# Substitutions in a minibinder against a PIG-L domain protein

The target, a PIG-L domain-containing protein from Bacteroidota (possibly one domain of it): MSKILVVAPHPDDEVLGVGGTIKKKVNLGHEVYVAIVTNATKSDPVRYTEEKLINVRNEARKACGLLGVKEVFFEDFPAPALDQYPGHLMAQALSKIISETKAEVLFIPFRGDIHNDHKAVFDACMVAARPVGSYSVKKIYAYETMSETEWAYPFAGESFIPNKYESLSQDEFKAKLDAMSCYRSQIKSYPNPRSNEALEALSKYRGSTVSVDRAEAFMVIREID

The starting minibinder, 63 residues long: SIAERLRNLTPEERREYMAQLTQEYVKSGEYDERMASIFDIYNKYRRGELSLEEAIEKIKRLE

Predicted structure:
Amino acid sequence: MSKILVVAPHPDDEVLGVGGTIKKKVNLGHEVYVAIVTNATKSDPVRYTEEKLINVRNEARKACGLLGVKEVFFEDFPAPALDQYPGHLMAQALSKIISETKAEVLFIPFRGDIHNDHKAVFDACMVAARPVGSYSVKKIYAYETMSETEWAYPFAGESFIPNKYESLSQDEFKAKLDAMSCYRSQIKSYPNPRSNEALEALSKYRGSTVSVDRAEAFMVIREID
Amino acid sequence: SIAERLRNLTPEERREYMAQLTQEYVKSGEYDERMASIFDIYNKYRRGELSLEEAIEKIKRLE
Repeated sequence: MSKILVVAPHPDDEVLGVGGTIKKKVNLGHEVYVAIVTNATKSDPVRYTEEKLINVRNEARKACGLLGVKEVFFEDFPAPALDQYPGHLMAQALSKIISETKAEVLFIPFRGDIHNDHKAVFDACMVAARPVGSYSVKKIYAYETMSETEWAYPFAGESFIPNKYESLSQDEFKAKLDAMSCYRSQIKSYPNPRSNEALEALSKYRGSTVSVDRAEAFMVIREID
Repeated sequence: SIAERLRNLTPEERREYMAQLTQEYVKSGEYDERMASIFDIYNKYRRGELSLEEAIEKIKRLE
């Protein structure tokens, strides 16, 4: 049994990138935690009201509960433009969550994603997970996020090139889609890359590249054994 | 009450208690604005934005 922390810049990123793997790890007896880093009310309180925040956080609790997540942590860092915010404050908040959960494995957003908030969260996670003192984090994996990873600038060193695959059963993939459905404001129709059809196509594509039916793909950032 | 329980628990016990309440809330399937507000107050306490006493006082007003 391992303690796993999934770090999401925005609500729903944790499901888009890791939802099937979360369900799989819970079914295998691992403890999975989720941290959602940003709060849109902090940067645009006119467009994003406190009522909308409460509602999306309830949607996140339902989605994570359906996947079997043990606890969801909500931080209040501003979105968007998180990359202009002092990164040491995010790293301190994430270090506290790592300490409280004793997380051994991190799933974090890919640094090459088009949204700057994903870059900022990646960098903060790498600082928070430094192997200093009595550290707990041994394994760090970056996940892809549809409409963030594939829409990014196609530049060498910024491309998502997976080297870790979590095979998913059909039930584990269904749980991912059911969790996405909890986010009512985020439901999309094909050809949107976050649609159920696009997410299924991605899972089948990633699975086929390693000869399994479905998979979620990751980049290994660091492992210490 | 939730406020009284939080007062008498250690920090780790509070986290486990609130995680249990969240799971029960999710399983109920019903939106409950009072409980959503209580979870938000606890989250602020966990982050250090509220003292324990401030959080307890705010939760008592919702109970």

The site centred on a target helix bearing Arg57, Asn58, Arg61, Lys62 and Gly65, and on the neighbouring strand from Glu71 to Phe74. Loops at either end of the strand supplied Lys70, Glu75 and Asp76. The binder faced this largely charged surface with its second and third helices.

All structures and all judgements of binding came from computation, not measurement. Each mutant was built on, and compared with, the best design so far, called the parent sequence.

## F39E/R46I

F39E/R46I was predicted to be damaging. In the binder's third helix, Phe39 had packed against target Arg61. Arg46 had lain against target Phe73, formed a salt bridge with Glu75 and made a backbone hydrogen bond to Lys96. The mutant could not be placed reliably on the target. Losing either the aromatic ring or the positive charge could have been responsible.

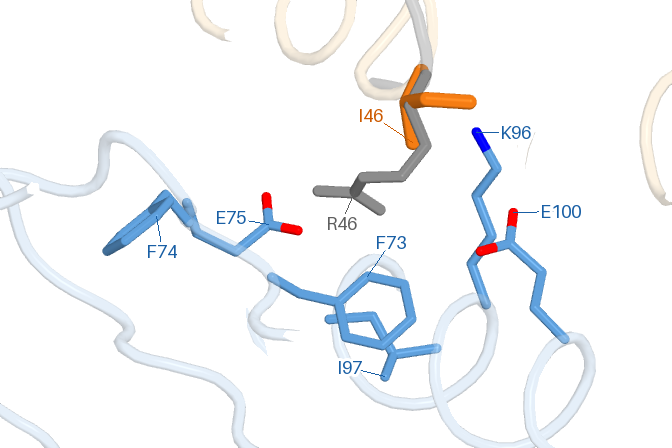
R46I overlaid on the parent's pose, with the old side chain in gray, the new one in orange and target residues, including Phe73, Glu75 and Lys96, in blue. These views use one predicted model apiece and draw its polar contacts as dashes; the text follows the consensus of the predictions, so the two can differ.

## R46N/R47Y

R46N/R47Y gave a poorer predicted binder. In the parent sequence, Arg47 formed a salt bridge with target Asp76, packed against Glu75 and Asp76, and hydrogen-bonded to the Phe74 backbone. No dependable pose emerged for the mutant, but replacing both arginines with neutral residues probably left this acidic loop without partners.

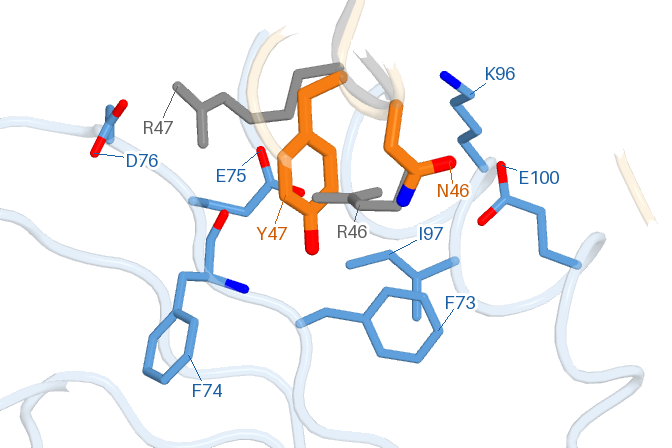
R46N/R47Y superimposed on the parent's pose, near target Phe73, Glu75 and Asp76.

## A36Q/F39M

A36Q/F39M was predicted to be neutral, and the parent sequence was kept. Both new third-helix residues did what the old ones had done: Gln36 packed on target Asn58, and Met39 on target Arg61. Methionine, like phenylalanine, offers a nonpolar surface for an arginine to lie against. Elsewhere, binder Gln23 gained a hydrogen bond to the target's Lys70 backbone, while binder Tyr31 lost touch with Asn58.

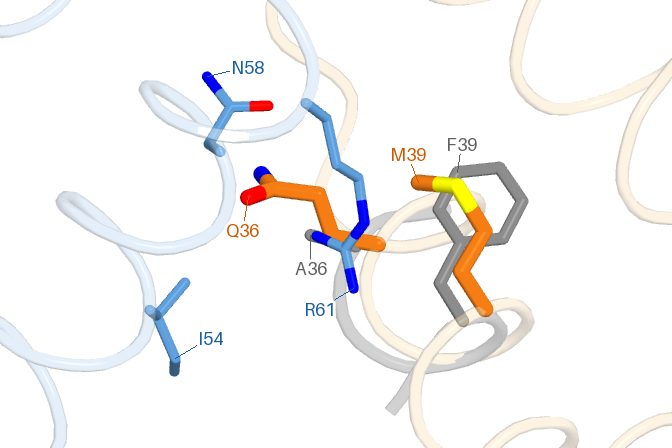
A36Q/F39M with target Ile54, Asn58 and Arg61.

## R15Q/F39K

The predicted effect of R15Q/F39K was deleterious. Arg15, in the binder's second helix, had formed a salt bridge with target Glu71, packed on Glu71 and Phe73, and hydrogen-bonded to the Glu100 backbone. The mutant's pose was uncertain. Glutamine cannot form that salt bridge, and Lys39 would bring a positive charge toward target Arg61, so either substitution may have hurt.

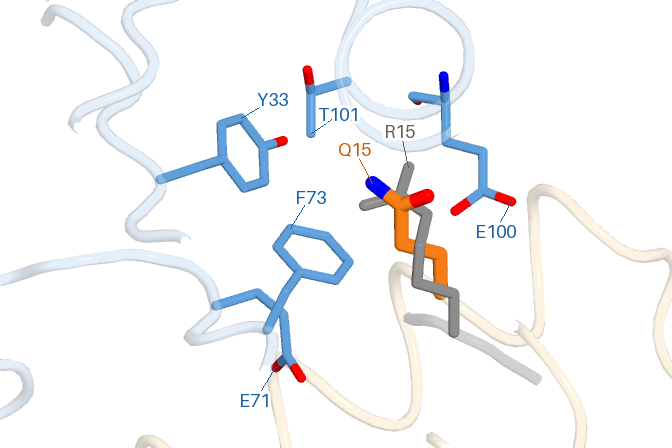
R15Q with target Glu71, Phe73 and Glu100.

## R46V/R47Y

R46V/R47Y was also predicted to be damaging, and yielded no trustworthy pose. Valine at binder position 46 fared like asparagine, although both were accompanied by Tyr47. Again, the likely cost was the removal of two salt bridges, to target Glu75 and Asp76.

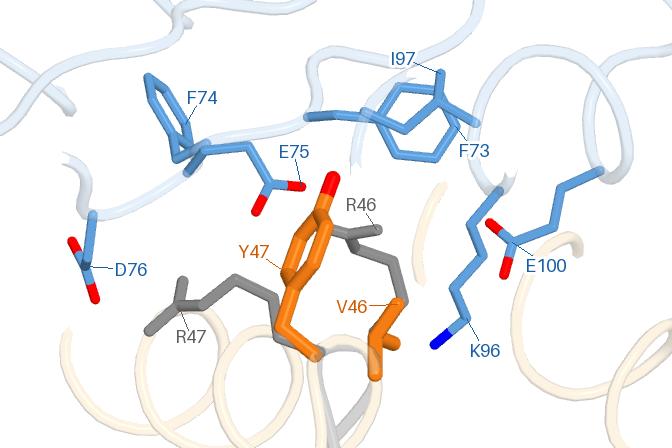
R46V/R47Y laid over the parent's pose, beside target Phe73, Glu75 and Asp76.

## Q23D/S28T

With Q23D/S28T, the design became a poorer predicted binder. Both positions lay in the binder's second helix, where Gln23 only grazed target Val69 and Lys70 and Ser28 made no consistent contact. The mutant had no reliable pose, and the parent's sparse contacts did not explain the loss.

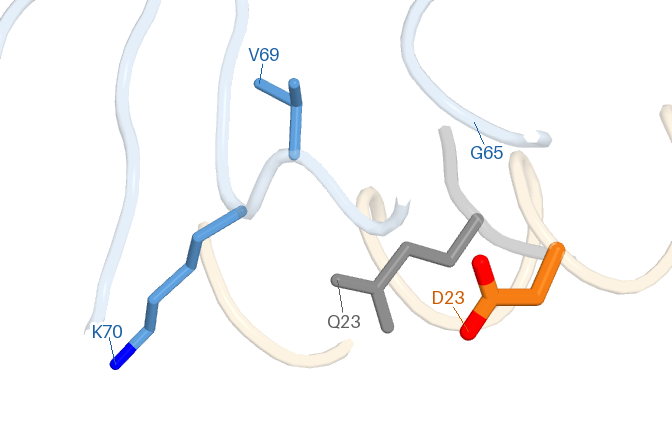
Q23D near target Gly65, Val69 and Lys70.

## R46A

R46A on its own was predicted to be deleterious. Although the mutant's placement was unresolved, this single substitution showed that binder Arg46 mattered even with Arg47 intact. Alanine has neither the length to cover target Phe73 nor the charge to pair with Glu75. Isoleucine, asparagine and valine were also short and uncharged, suggesting a common explanation.

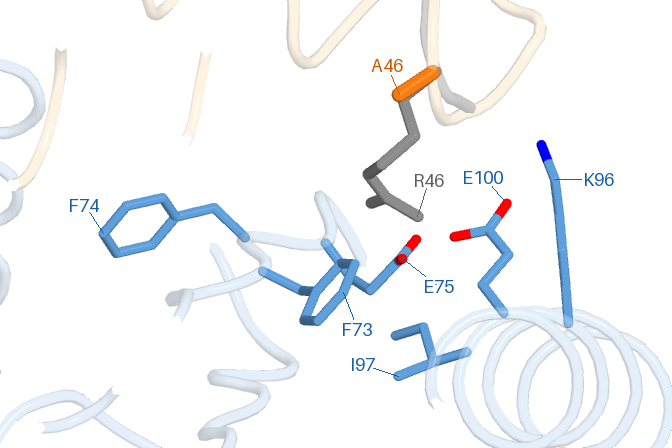
R46A overlaid on the parent's pose, with target Phe73, Glu75 and Lys96.

## E49R

E49R was predicted to be tolerated, without improving on the parent sequence, and was not kept. Glu49, in a binder loop, sat near the like charge of target Asp76. Reversing the charge might have relieved repulsion, but the modelled pose was too uncertain to show whether Arg49 found a partner.

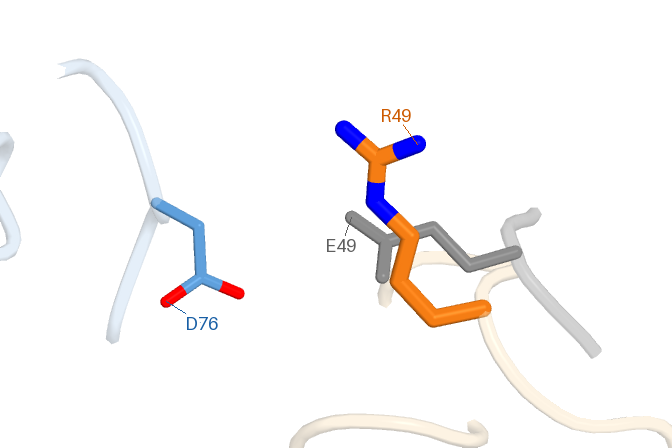
E49R and target Asp76.

## A36I/D40Y

A36I/D40Y came out neutral in the prediction, so the parent sequence stayed. Binder Ile36 packed on target Asn58, as alanine had. Further along the third helix, Asp40 had formed a salt bridge with target Arg57 while sitting close to the negative Glu50; Tyr40 hydrogen-bonded to Glu50 instead. Binder Arg47 gained a salt bridge with Glu75 and moved clear of Arg57, but lost its bond to the Phe74 backbone. These gains and losses may have cancelled.

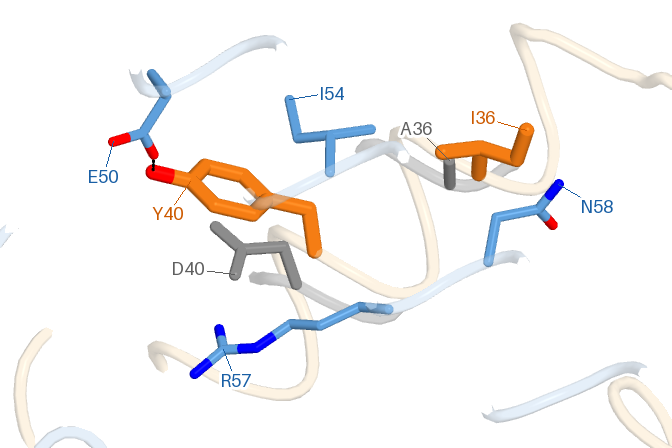
A36I/D40Y with target Glu50, Ile54, Arg57 and Asn58.

## Q23Y

Q23Y was predicted to be damaging. Binder Gln23 had made only marginal contact with target Val69 and Lys70, and no convincing pose was found with tyrosine, so the contacts offered no explanation. A lightly engaged position was evidently not free to take any side chain.

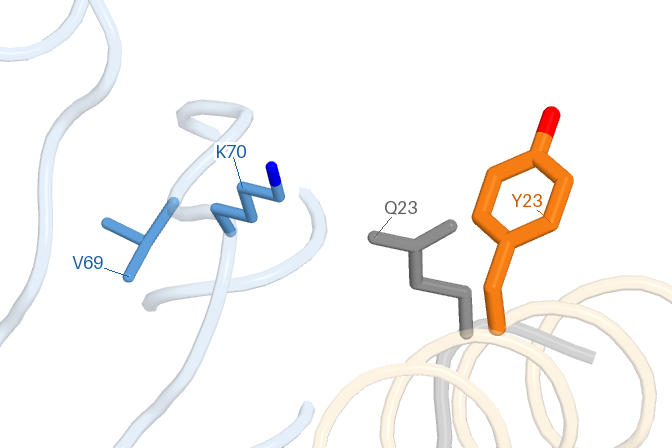
Q23Y superimposed on the parent's pose, next to target Val69 and Lys70.

## Q23R/N43E

Q23R/N43E was predicted to be strongly advantageous and became the parent sequence. Binder Arg23 hydrogen-bonded to the backbone of target Lys70, and nearby Ala19 began to pack on target Glu71. In the third helix, Glu43 preserved Asn43's packing on target Phe74 and its hydrogen bond to that residue's backbone.

Arginine is a long, flexible hydrogen-bond donor, which may suit this loop better than aspartate or tyrosine. However, Gln23 had reached the same backbone in A36Q/F39M without a net gain. Glu43 may instead have benefited from the positive target Arg57 and Arg61 nearby. Neither substitution was tried alone, so the credit belonged to the pair.

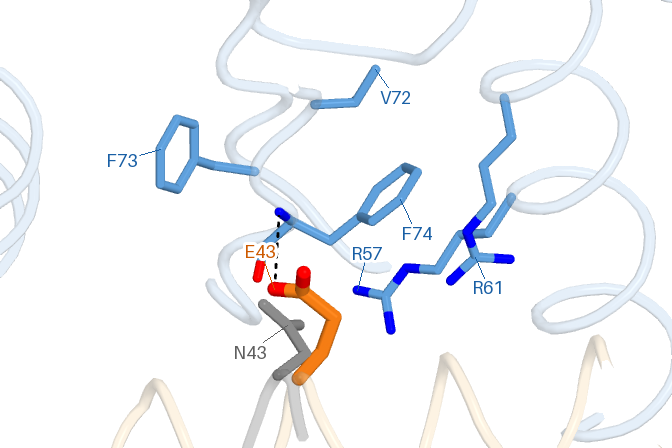
N43E among target Arg57, Arg61, Phe73 and Phe74.

## L21V/T22W

L21V/T22W produced a better predicted binder, and both substitutions were carried forward. Position 21, in the binder's second helix, made no lasting target contact as leucine or valine. Thr22 had packed only on target Arg61. Trp22 hydrogen-bonded to the Arg61 backbone and packed against Arg61, Cys64, Gly65, Val69, Lys70, Glu71 and Val72.

The broad indole ring thus spanned the target's helix and strand, making it the likelier source of the gain, although it was not tested separately. Binder Tyr25 and Glu30 also picked up contacts with target Lys62, while binder Val26 lost its packing on Arg61 and Lys62, and Ala19 its packing on Glu71.

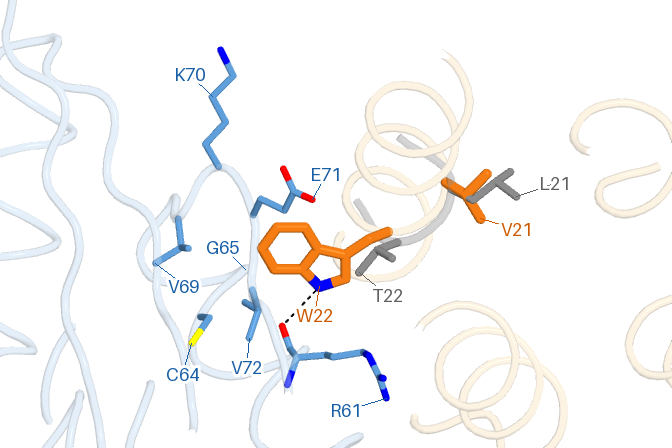
L21V/T22W with target Arg61, Cys64, Gly65, Val69 and Val72.

## F39L

F39L was predicted to be tolerated but brought no advantage, and Phe39 was retained. Binder Leu39 still packed on target Arg61, suggesting, as methionine had, that a nonpolar side chain sufficed without being aromatic. Binder Val26 recovered its packing on Arg61 and Lys62, and Gly29 gained a backbone hydrogen bond to Lys62. In exchange, Trp22 lost its hydrogen bond and its contacts with target Val69 and Lys70.

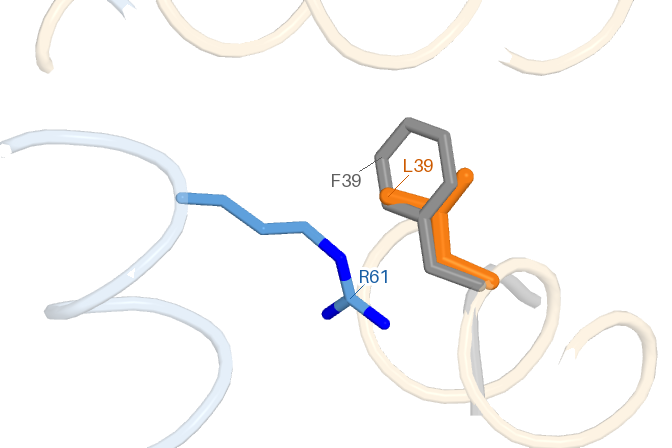
F39L against target Arg61.

## F39Y

The prediction for F39Y was severely deleterious. Binder Tyr39 packed on target Arg61 just as phenylalanine did, so the contacts did not account for the drop. The added hydroxyl may have been crowded or left without a hydrogen-bond partner. That would fit the tolerance of leucine and methionine, and the poor showing of the mutants carrying glutamate or lysine here.

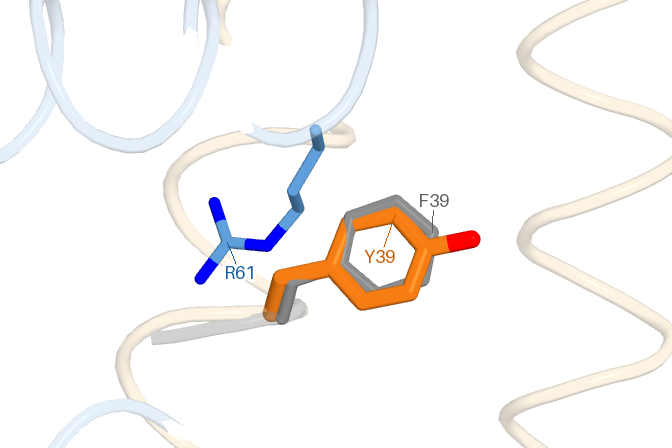
F39Y against target Arg61.

## Y25E/R47Q

Y25E/R47Q was a much poorer predicted binder. Tyr25, in the binder's second helix, had packed on and hydrogen-bonded to both target Asn58 and Lys62, whereas Glu25 made no stable contact. Gln47 kept the bond to the target's Phe74 backbone but lost Arg47's packing on the acidic loop and its salt bridge with Asp76.

Binder Glu30 also let go of target Lys62, and Tyr31 shifted from Glu59 and Cys182 to Arg61. New packing by binder Ala19 and Arg23 apparently did not compensate. With two regions disturbed at once, the loss could not be assigned to one substitution.

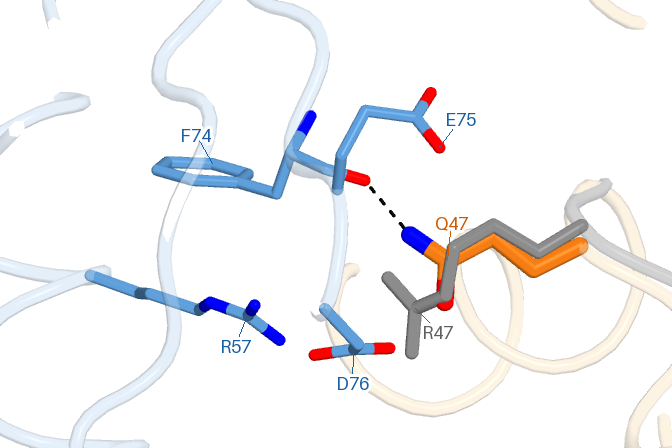
R47Q with target Arg57, Phe74, Glu75 and Asp76.

## A19R

A19R was predicted to be beneficial and was adopted. Ala19, in the binder's second helix, had hardly reached target Lys70. Arg19 extended to form a salt bridge with target Glu71, which was already paired with binder Arg15. This attraction appeared to outweigh bringing a positive charge close to Lys70.

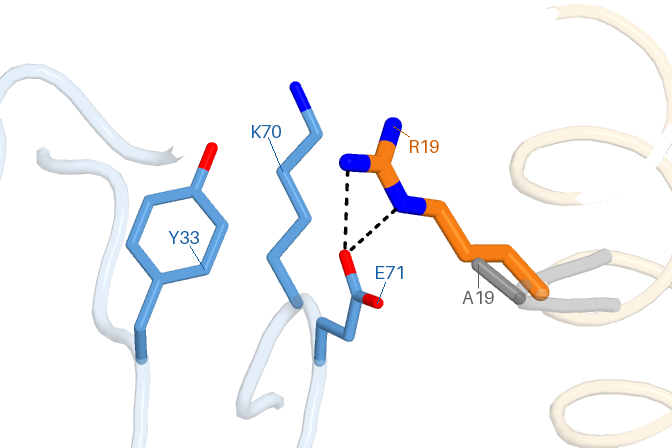
A19R with target Tyr33, Lys70 and Glu71.

## The resulting design

The best design overall carried A19R/L21V/T22W/Q23R/N43E: SIAERLRNLTPEERREYMRQVWREYVKSGEYDERMASIFDIYEKYRRGELSLEEAIEKIKRLE

It was a far better predicted binder than the starting sequence, and its interface was modelled with confidence.

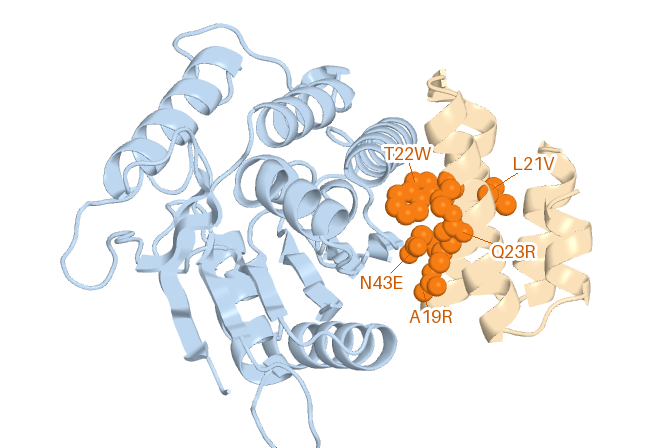
The whole final complex, with the target in pale blue, the binder in pale orange and the substituted side chains as orange spheres.

## What this target wants from a binder

The predictions favored a large aromatic residue at the centre of the site, flanked by arginines that met the target's acidic side chains. Binder Trp22 covered the surface between target Arg61 and Val72. On one side, binder Arg15 and Arg19 paired with Glu71; on the other, Arg46 and Arg47 paired with Glu75 and Asp76. Single substitutions supported Arg19 and Arg46 directly, while the case for the others rested on contacts and double mutants.

Binder position 39 did best with a nonpolar side chain against target Arg61, whether phenylalanine, leucine or methionine. Binder Tyr25 and Tyr31 supplied packing and hydrogen bonds around target Asn58, Lys62 and Cys182. Arg23 and Glu43 were favored as a pair, although only Glu43 held a steady contact in the final model. Positions 36, 40 and 49 accepted the changes tried, with no predicted gain.

The predictions argued against tyrosine at binder positions 23 and 39, and against short, uncharged residues at 46. Less directly, they discouraged a charge at 39 and the loss of Arg15, Tyr25 or Arg47.